# Interface mutations in a nanobody designed against a DUF1508 protein

The nanobody examined here covers a surface of strands and adjoining loops on a DUF1508 domain-containing protein from Zunongwangia. Aromatic and aliphatic side chains lie among charged and polar ones on this surface. All structures and binding effects described below are inferred by computation, not measured.

Target sequence: MYFKIYKESVGVFRFEFETVHGSFLFKGIGAFRSVDHCMKGITYFKSQSMYDSFFSRETDSGDNPYFLLVDQAGKRLGISDIYSSFTLMEQDINDLKNQIYAAPVEVILE

Starting nanobody: QVQLQESGGGLVQAGGSLRLSCAASGRTSSLGAMGWFRQAPGKEREFVAAVFWLGGFTYYADSVKGRFTISRDNAKNTVFLQMNSLKPEDTAVYYCAGRPPGVRGLEPESYAYWGKGTQVTVSS

This is the structural model for those sequences.
Amino acid sequence: MYFKIYKESVGVFRFEFETVHGSFLFKGIGAFRSVDHCMKGITYFKSQSMYDSFFSRETDSGDNPYFLLVDQAGKRLGISDIYSSFTLMEQDINDLKNQIYAAPVEVILE
Amino acid sequence: QVQLQESGGGLVQAGGSLRLSCAASGRTSSLGAMGWFRQAPGKEREFVAAVFWLGGFTYYADSVKGRFTISRDNAKNTVFLQMNSLKPEDTAVYYCAGRPPGVRGLEPESYAYWGKGTQVTVSS
Repeated sequence: MYFKIYKESVGVFRFEFETVHGSFLFKGIGAFRSVDHCMKGITYFKSQSMYDSFFSRETDSGDNPYFLLVDQAGKRLGISDIYSSFTLMEQDINDLKNQIYAAPVEVILE
Repeated sequence: QVQLQESGGGLVQAGGSLRLSCAASGRTSSLGAMGWFRQAPGKEREFVAAVFWLGGFTYYADSVKGRFTISRDNAKNTVFLQMNSLKPEDTAVYYCAGRPPGVRGLEPESYAYWGKGTQVTVSS
């Protein structure tokens, strides 16, 4: 598992947390002005990932589970892909809590 | 459970544009993402673009970045592929595909639902 920072366009950067082969577990919500801004966001995620309150459990209109990553004020900072079950989602949340702190960061500028 | 129907293919000159549509019907709640694949004669089916239901994130193959745009109309369960600056090497059958919730990856194996395909021919 690792973070990927990428440039979407001039002055627009985003990040995501991935498994091997390009599948994401979650994406950072919003755009960043630089790699350094992405790194600040990633550092915050690493600092909060041990707290269960950082993960907001949600369902879409089809009752498919997903999770949000939220700050203490409830601001949405990250969003997962859709899951087929709550059990699979909770397994991934548990894995994130155990692995995200030490996860490397890959920067893709093109 | 889910039916996908492509439209908008045809013949176009190099440098021209086409817009493909894919209408989804049936149990569309069984979709977490939709995408486009293409297959030229004698080649393997390759990924072109995808859009995710949640968050609206998009992905593109390197060969089409900056020229193709995938979009969706949630109210109509329809996905579009706007293809600009078309080249002869874009000539292929284009397939719409749907991926269920909980499945990961962008490879053809990750997609459970497929349209019949629509021919795009780019003349030089």

Residues are numbered sequentially along each chain, not by an antibody scheme. The starting binder meets the target through its CDR2 and CDR3 loops. Mutations always refer to the binder, and each variant is built from and compared with the reference, the best design so far.

## 1. F57V/Y59K

In CDR2, F57 rests against target K27 and I79, while Y59 lies along target K27 and hydrogen-bonds to both it and target E16. The double mutant is predicted to bind far worse, and no reliable complex emerges. Valine probably covers less surface than the ring, and lysine may be repelled by target K27, but the two effects cannot be separated.

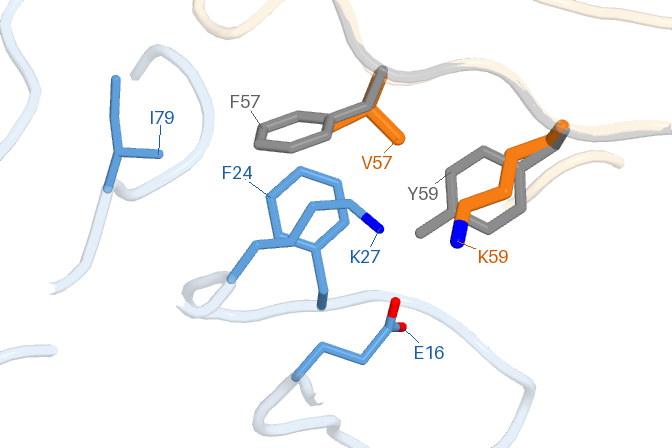
F57V/Y59K laid onto the reference pose, with old side chains in gray, new ones in orange, and target E16, F24, K27 and I79 in blue. The close-ups each come from a single predicted structure, whose polar contacts are dashed; the text follows the consensus of the predictions, so the two can differ.

## 2. L54W

L54, also in CDR2, sits among target Y66, I79, D81 and I82. With tryptophan here, the variant greatly underperforms in silico and has no dependable placement. Both residues are hydrophobic, so the likely difficulty is fitting a broad, rigid indole into the space that leucine occupies.

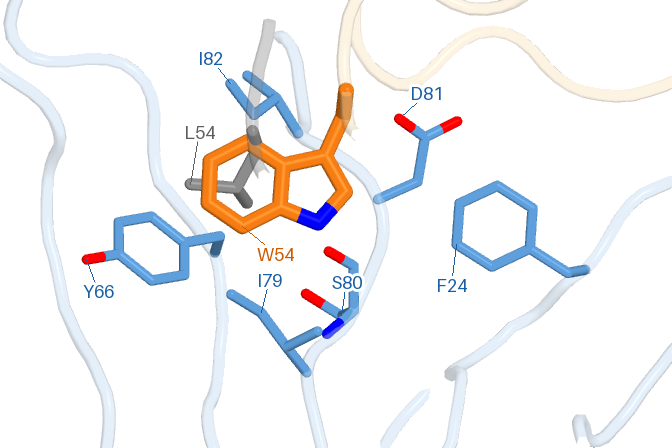
L54W among target F24, Y66, I79, D81 and I82.

## 3. L31I/G32S/F57Y

In CDR1, L31 makes no steady target contact and G32 only grazes target I82; in CDR2, F57 lies against target K27 and I79. The variant is a better predicted binder and becomes the reference, carrying all three mutations forward.

S32 now presses against target I82, I31 brushes it, and Y57 keeps the partners of the old ring. Binder S29 gains a backbone hydrogen bond to target N64, while binder G105 loses one to target S23. Closer engagement of CDR1 may explain the gain, although no single mutation can be credited.

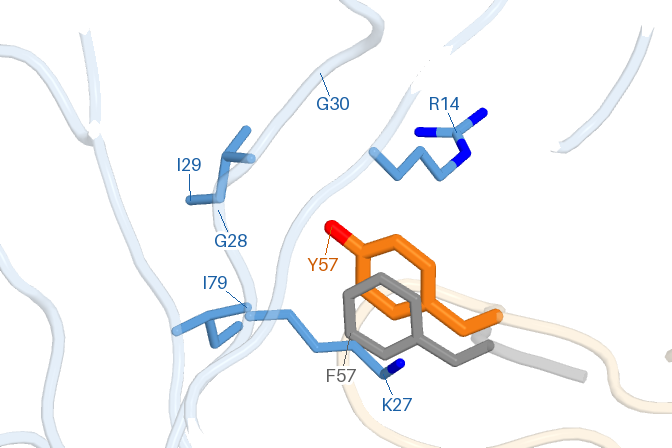
F57Y beside target K27, G28, I29 and I79.

## 4. F52D/G102S/G105T

F52 in CDR2 contacts target F24 and D81. In CDR3, G102 forms a backbone-to-backbone hydrogen bond with target I82, and G105 skims target S23. The combination is far inferior by the score and yields no credible binding mode. Aspartate would put a negative charge beside target D81 while removing a hydrophobic contact, and replacing the glycines could also strain CDR3.

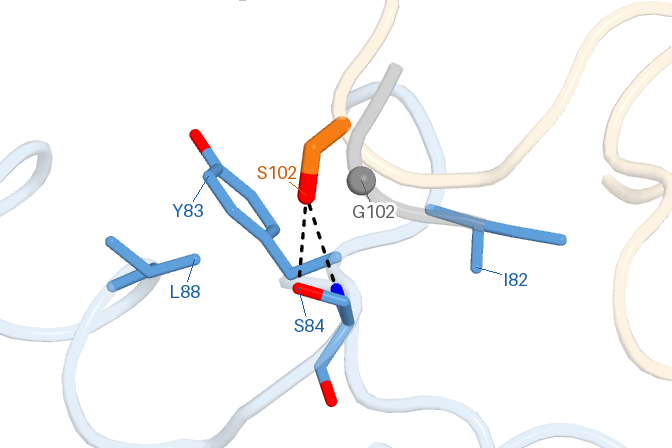
G102S near target I82, Y83, S84 and L88.

## 5. P101T/G102N

P101 in CDR3 leans on target N64 and I82, next to the main-chain bond between binder G102 and target I82. Replacing both is predicted to be strongly deleterious, leaving the binder's position uncertain. Proline restricts the backbone and glycine permits unusual angles, so the pair may set a loop shape that threonine and asparagine do not reproduce.

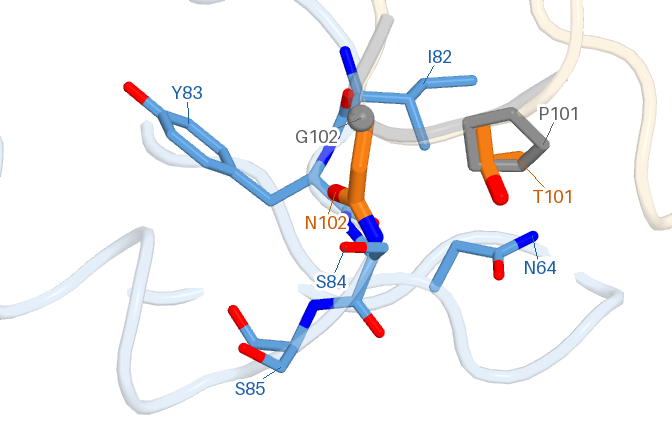
P101T/G102N laid onto the reference pose, with target N64, I82, Y83 and S84.

## 6. F52L/L54V

In the reference, CDR2 residue F52 touches target F24 and D81, and L54 touches target Y66 and I82. This variant outperforms the reference in silico and replaces it, so both mutations are retained.

L52 keeps the contact with target F24 but not D81. V54, although shorter, meets target I79 as well as Y66 and I82. Binder Y59 gives up its hydrogen bond to target E16 and its packing against target K27, while still hydrogen-bonding to that lysine. The smaller hydrophobic pair may let CDR2 seat more comfortably, but their individual contributions are unresolved.

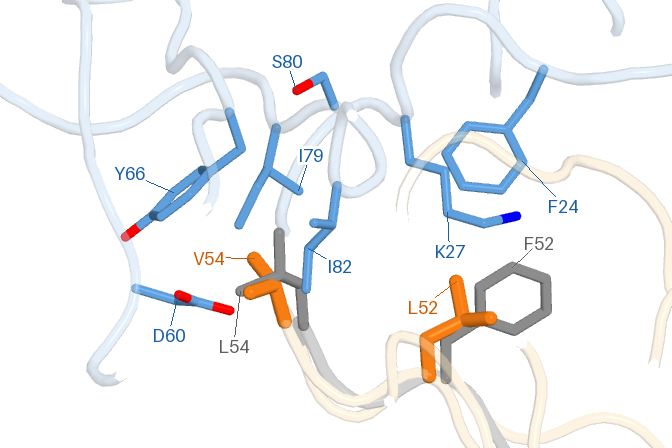
F52L/L54V with target F24, K27, Y66, I79 and I82.

## 7. S29G

S29 in CDR1 lies against target G62 and makes a backbone hydrogen bond to target N64. Removing its side chain is predicted to be beneficial, and G29 becomes part of the reference. The hydrogen bond persists and the contact with target G62 disappears, so the contacts alone do not explain the gain. Glycine may simply accommodate the loop conformation more easily.

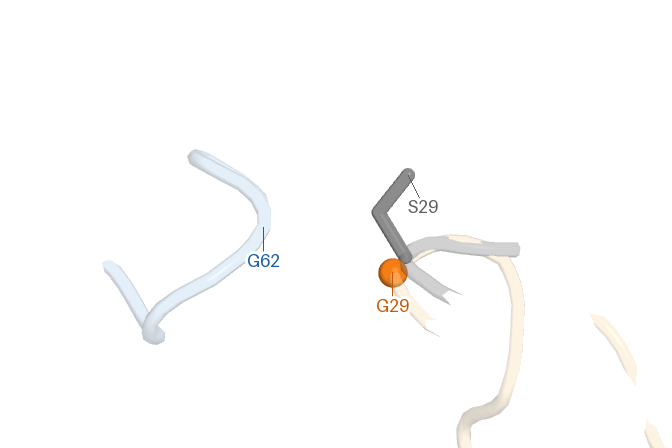
S29G beside target G62.

## 8. I31M/L52Y/G102L

These mutations span all three loops: I31 lightly touches target I82, L52 rests on target F24, and G102 bonds to the backbone of target I82. The variant is a much poorer predicted binder, with no well-defined complex. Since position 52 has already accommodated an aromatic ring, leucine in place of G102 is a plausible cause, though the tyrosine hydroxyl or the methionine could contribute.

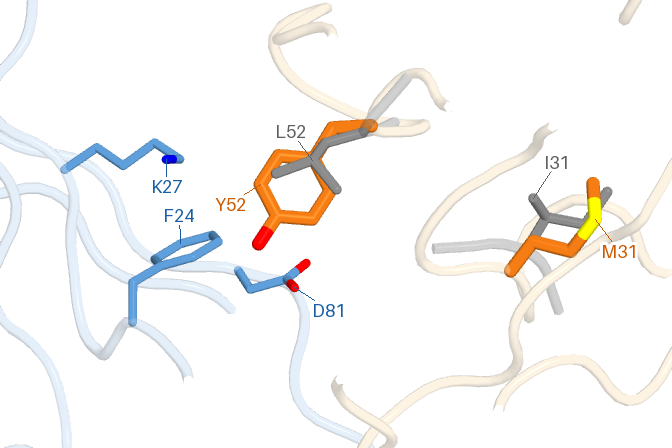
I31M/L52Y laid onto the reference pose, with target F24, K27 and D81.

## 9. G29S/L52N

G29 supplies the backbone hydrogen bond to target N64, and L52 covers target F24. The variant is predicted to bind far worse and cannot be placed with confidence. Restoring serine alone would recreate variant 6, which has a defined interface, so the loss of that interface points to L52N. Asparagine is close to leucine in size, but its polar amide is presumably a poor partner for an aromatic ring.

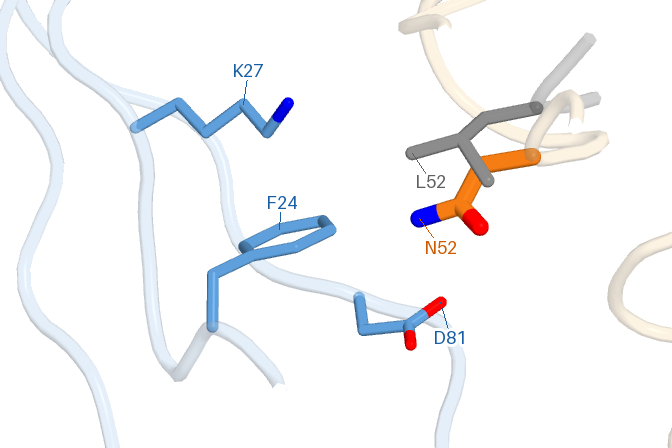
L52N near target F24, K27 and D81.

## 10. R104N

R104 in CDR3 lies against target S23 and D81, forms a salt bridge with that aspartate, and hydrogen-bonds to the backbone of target I82. Asparagine is far inferior by the score and gives no trustworthy pose. Being short and neutral, it probably supplies neither the reach nor the charge that these interactions need.

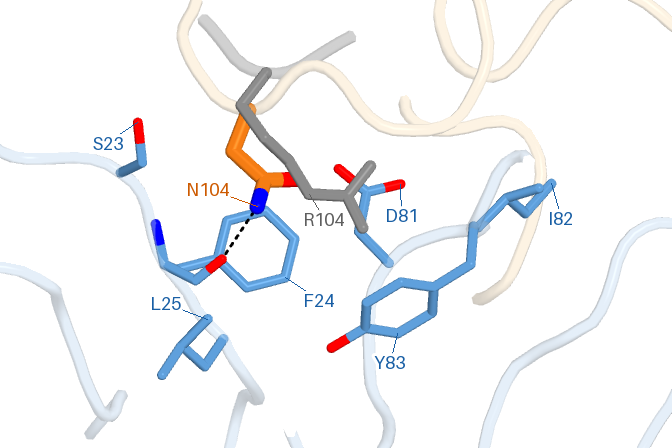
R104N with target S23, F24, D81, I82 and Y83.

## 11. S32P

S32 in CDR1 sits against target I82. Proline at this position is predicted to be strongly deleterious.

P32 still touches target I82, but the surrounding interface shifts. Binder S30 gains packing and a backbone hydrogen bond with target D60, and binder W53 meets target Y66. Meanwhile, binder G29 loses its bond to target N64, and binder V54 parts from target Y66 and I82. Proline's constrained backbone seems to reshape CDR1 and displace CDR2, at a cost that the new contacts do not repay.

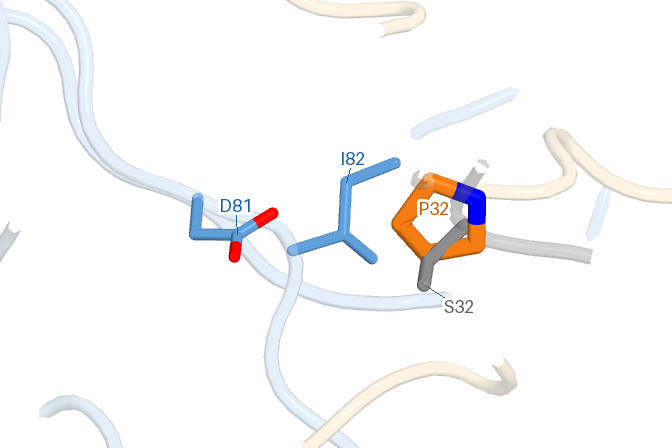
S32P beside target D81 and I82.

## 12. P101T

P101, which contacts target N64 and I82, is now mutated with binder G102 left intact. The variant underperforms in silico by a wide margin and lacks a reliable bound arrangement. This part of variant 5 is therefore damaging on its own in the present reference, plausibly because the proline ring both offers a nonpolar surface and holds CDR3 in shape.

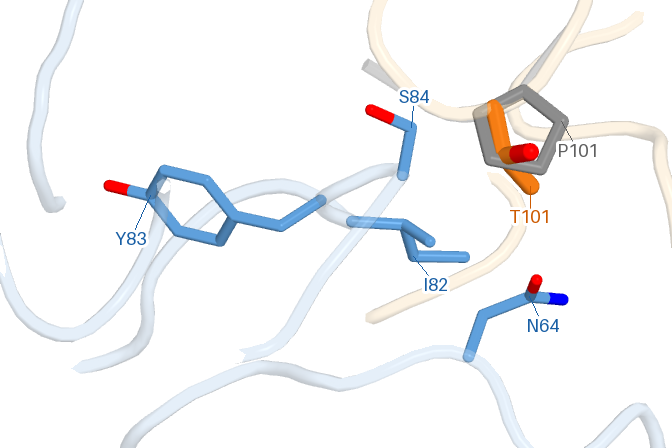
P101T laid onto the reference pose, with target N64, I82, Y83 and S84.

## 13. Y57H/Y59F

Y57 lies across target K27 and I79, and Y59 hydrogen-bonds to the same lysine. Although both replacements are aromatic, the variant is a far poorer predicted binder, with no settled orientation. Histidine offers a smaller, more polar ring and phenylalanine lacks the hydrogen-bonding hydroxyl; either difference could be responsible.

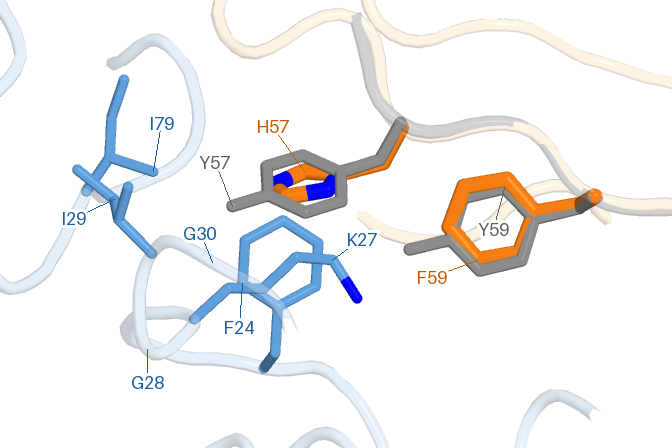
Y57H/Y59F laid onto the reference pose, with target F24, K27, I29 and I79.

## 14. Y57E/Y59S

The same tyrosines, Y57 against target K27 and I79 and Y59 bonded to target K27, become glutamate and serine. Binding is predicted to be much worse, and no convincing interface forms. Glutamate could in principle pair with the lysine, but any such attraction apparently fails to replace the ring's packing at 57 and the side chain's reach at 59.

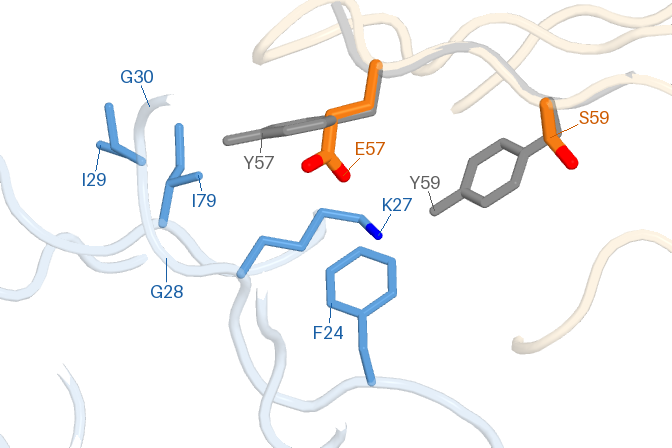
Y57E/Y59S laid onto the reference pose, with target F24, K27, I29 and I79.

## 15. L52M/Y57F/R104W

L52 contacts target F24, Y57 contacts target K27 and I79, and R104 engages target S23, D81 and the I82 backbone. The triple mutant is greatly inferior by the score.

F57 preserves the tyrosine's contacts, but M52 leaves target F24 and only brushes target D81. W104 lies against target D81 and Y83, without arginine's salt bridge or hydrogen bond. The losses at 52 and 104 are the likelier causes, the latter in keeping with variant 10.

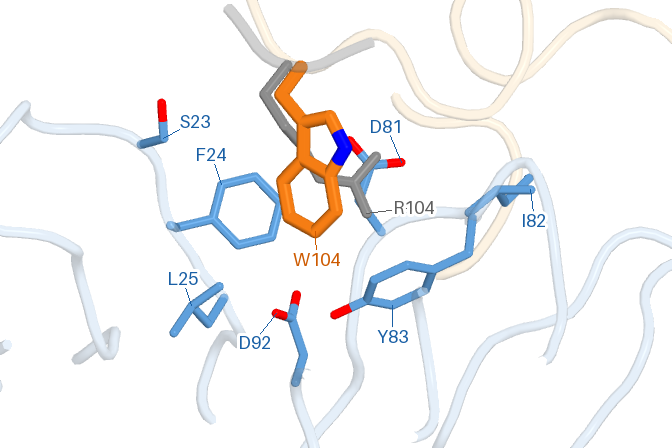
R104W among target S23, D81, I82 and Y83.

## 16. L52N/V54Y

L52 adjoins target F24, while V54 fits among target Y66, I79 and I82. Together the mutations are predicted to be highly deleterious, and the complex is left unresolved. Asparagine at 52 is already implicated by variant 9. Tyrosine may add crowding, as proposed for tryptophan at 54, but its own effect is not isolated.

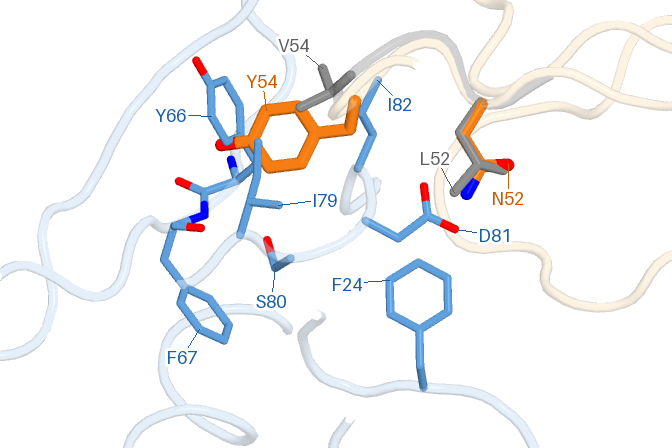
L52N/V54Y laid onto the reference pose, with target F24, Y66, I79 and I82.

## 17. L52K/V54L

Here lysine replaces the leucine facing target F24, and leucine replaces the valine touching target Y66, I79 and I82. The variant severely underperforms in silico, with no dependable geometry. Earlier references tolerate L54, albeit alongside F52, so suspicion falls on lysine. Its charge is probably costly to bury against target F24, even with target D81 nearby.

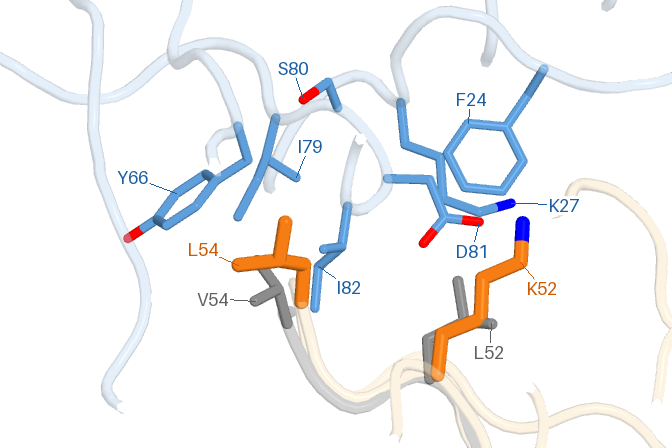
L52K/V54L laid onto the reference pose, with target F24, Y66, I79, D81 and I82.

## 18. G29I/R104S

G29 makes the backbone hydrogen bond to target N64, and R104 pairs with target D81 while also reaching target S23 and I82. This variant is predicted to bind far worse and finds no clear position on the target. Losing arginine may be sufficient, as in variant 10, although a bulky, branched isoleucine could also disturb CDR1.

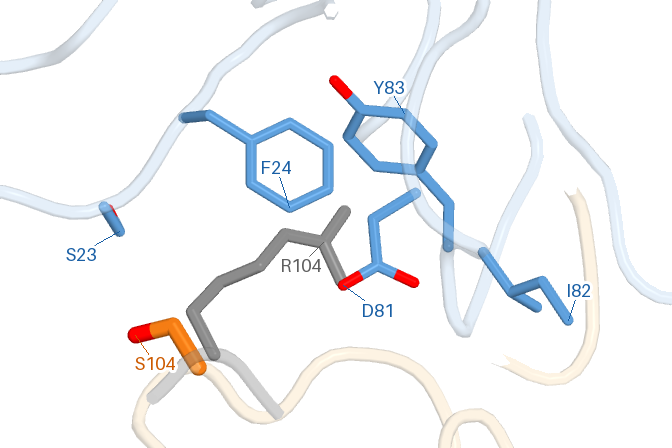
R104S laid onto the reference pose, with target S23, D81, I82 and Y83.

## The resulting design and what the target favors

The best design overall is variant 7, which carries S29G/L31I/G32S/F52L/L54V/F57Y. It is predicted to bind far better than the starting nanobody, and its interface is modelled with confidence.

Final sequence: QVQLQESGGGLVQAGGSLRLSCAASGRTGSISAMGWFRQAPGKEREFVAAVLWVGGYTYYADSVKGRFTISRDNAKNTVFLQMNSLKPEDTAVYYCAGRPPGVRGLEPESYAYWGKGTQVTVSS

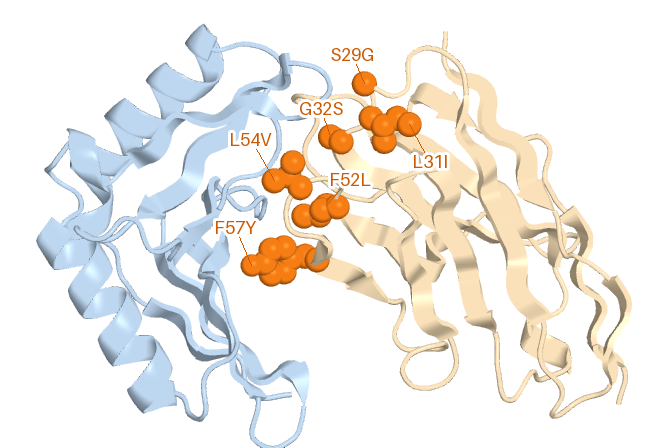
The final complex, with the target in pale blue, the binder in pale orange, and side chains that differ from the start as orange spheres.

The predictions favor a binder whose three loops converge on target I82, with positive charge beside target D81. In CDR3, R99 and R104 both form salt bridges to that aspartate, although only R104 is tested by mutation. P101 contacts target N64 and I82, and G102 bonds to the target backbone. Every variant that replaces this glycine fares poorly, but always in the company of other mutations.

In CDR2, the favored pair is compact and hydrophobic: leucine at 52 against target F24, and valine at 54 among target Y66, I79 and I82. Position 57 suits a tyrosine or phenylalanine ring over target K27 and I79, with tyrosine at 59 hydrogen-bonding to the lysine. CDR1 is best served by small residues, with glycine at 29 near target N64 and serine at 32 against target I82.

The predictions argue against polar or charged residues at 52, large aromatics at 54, proline at 32, and replacement of P101, R104 or the two CDR2 tyrosines together. They favor modest adjustments to CDR1 and CDR2 around an unchanged CDR3.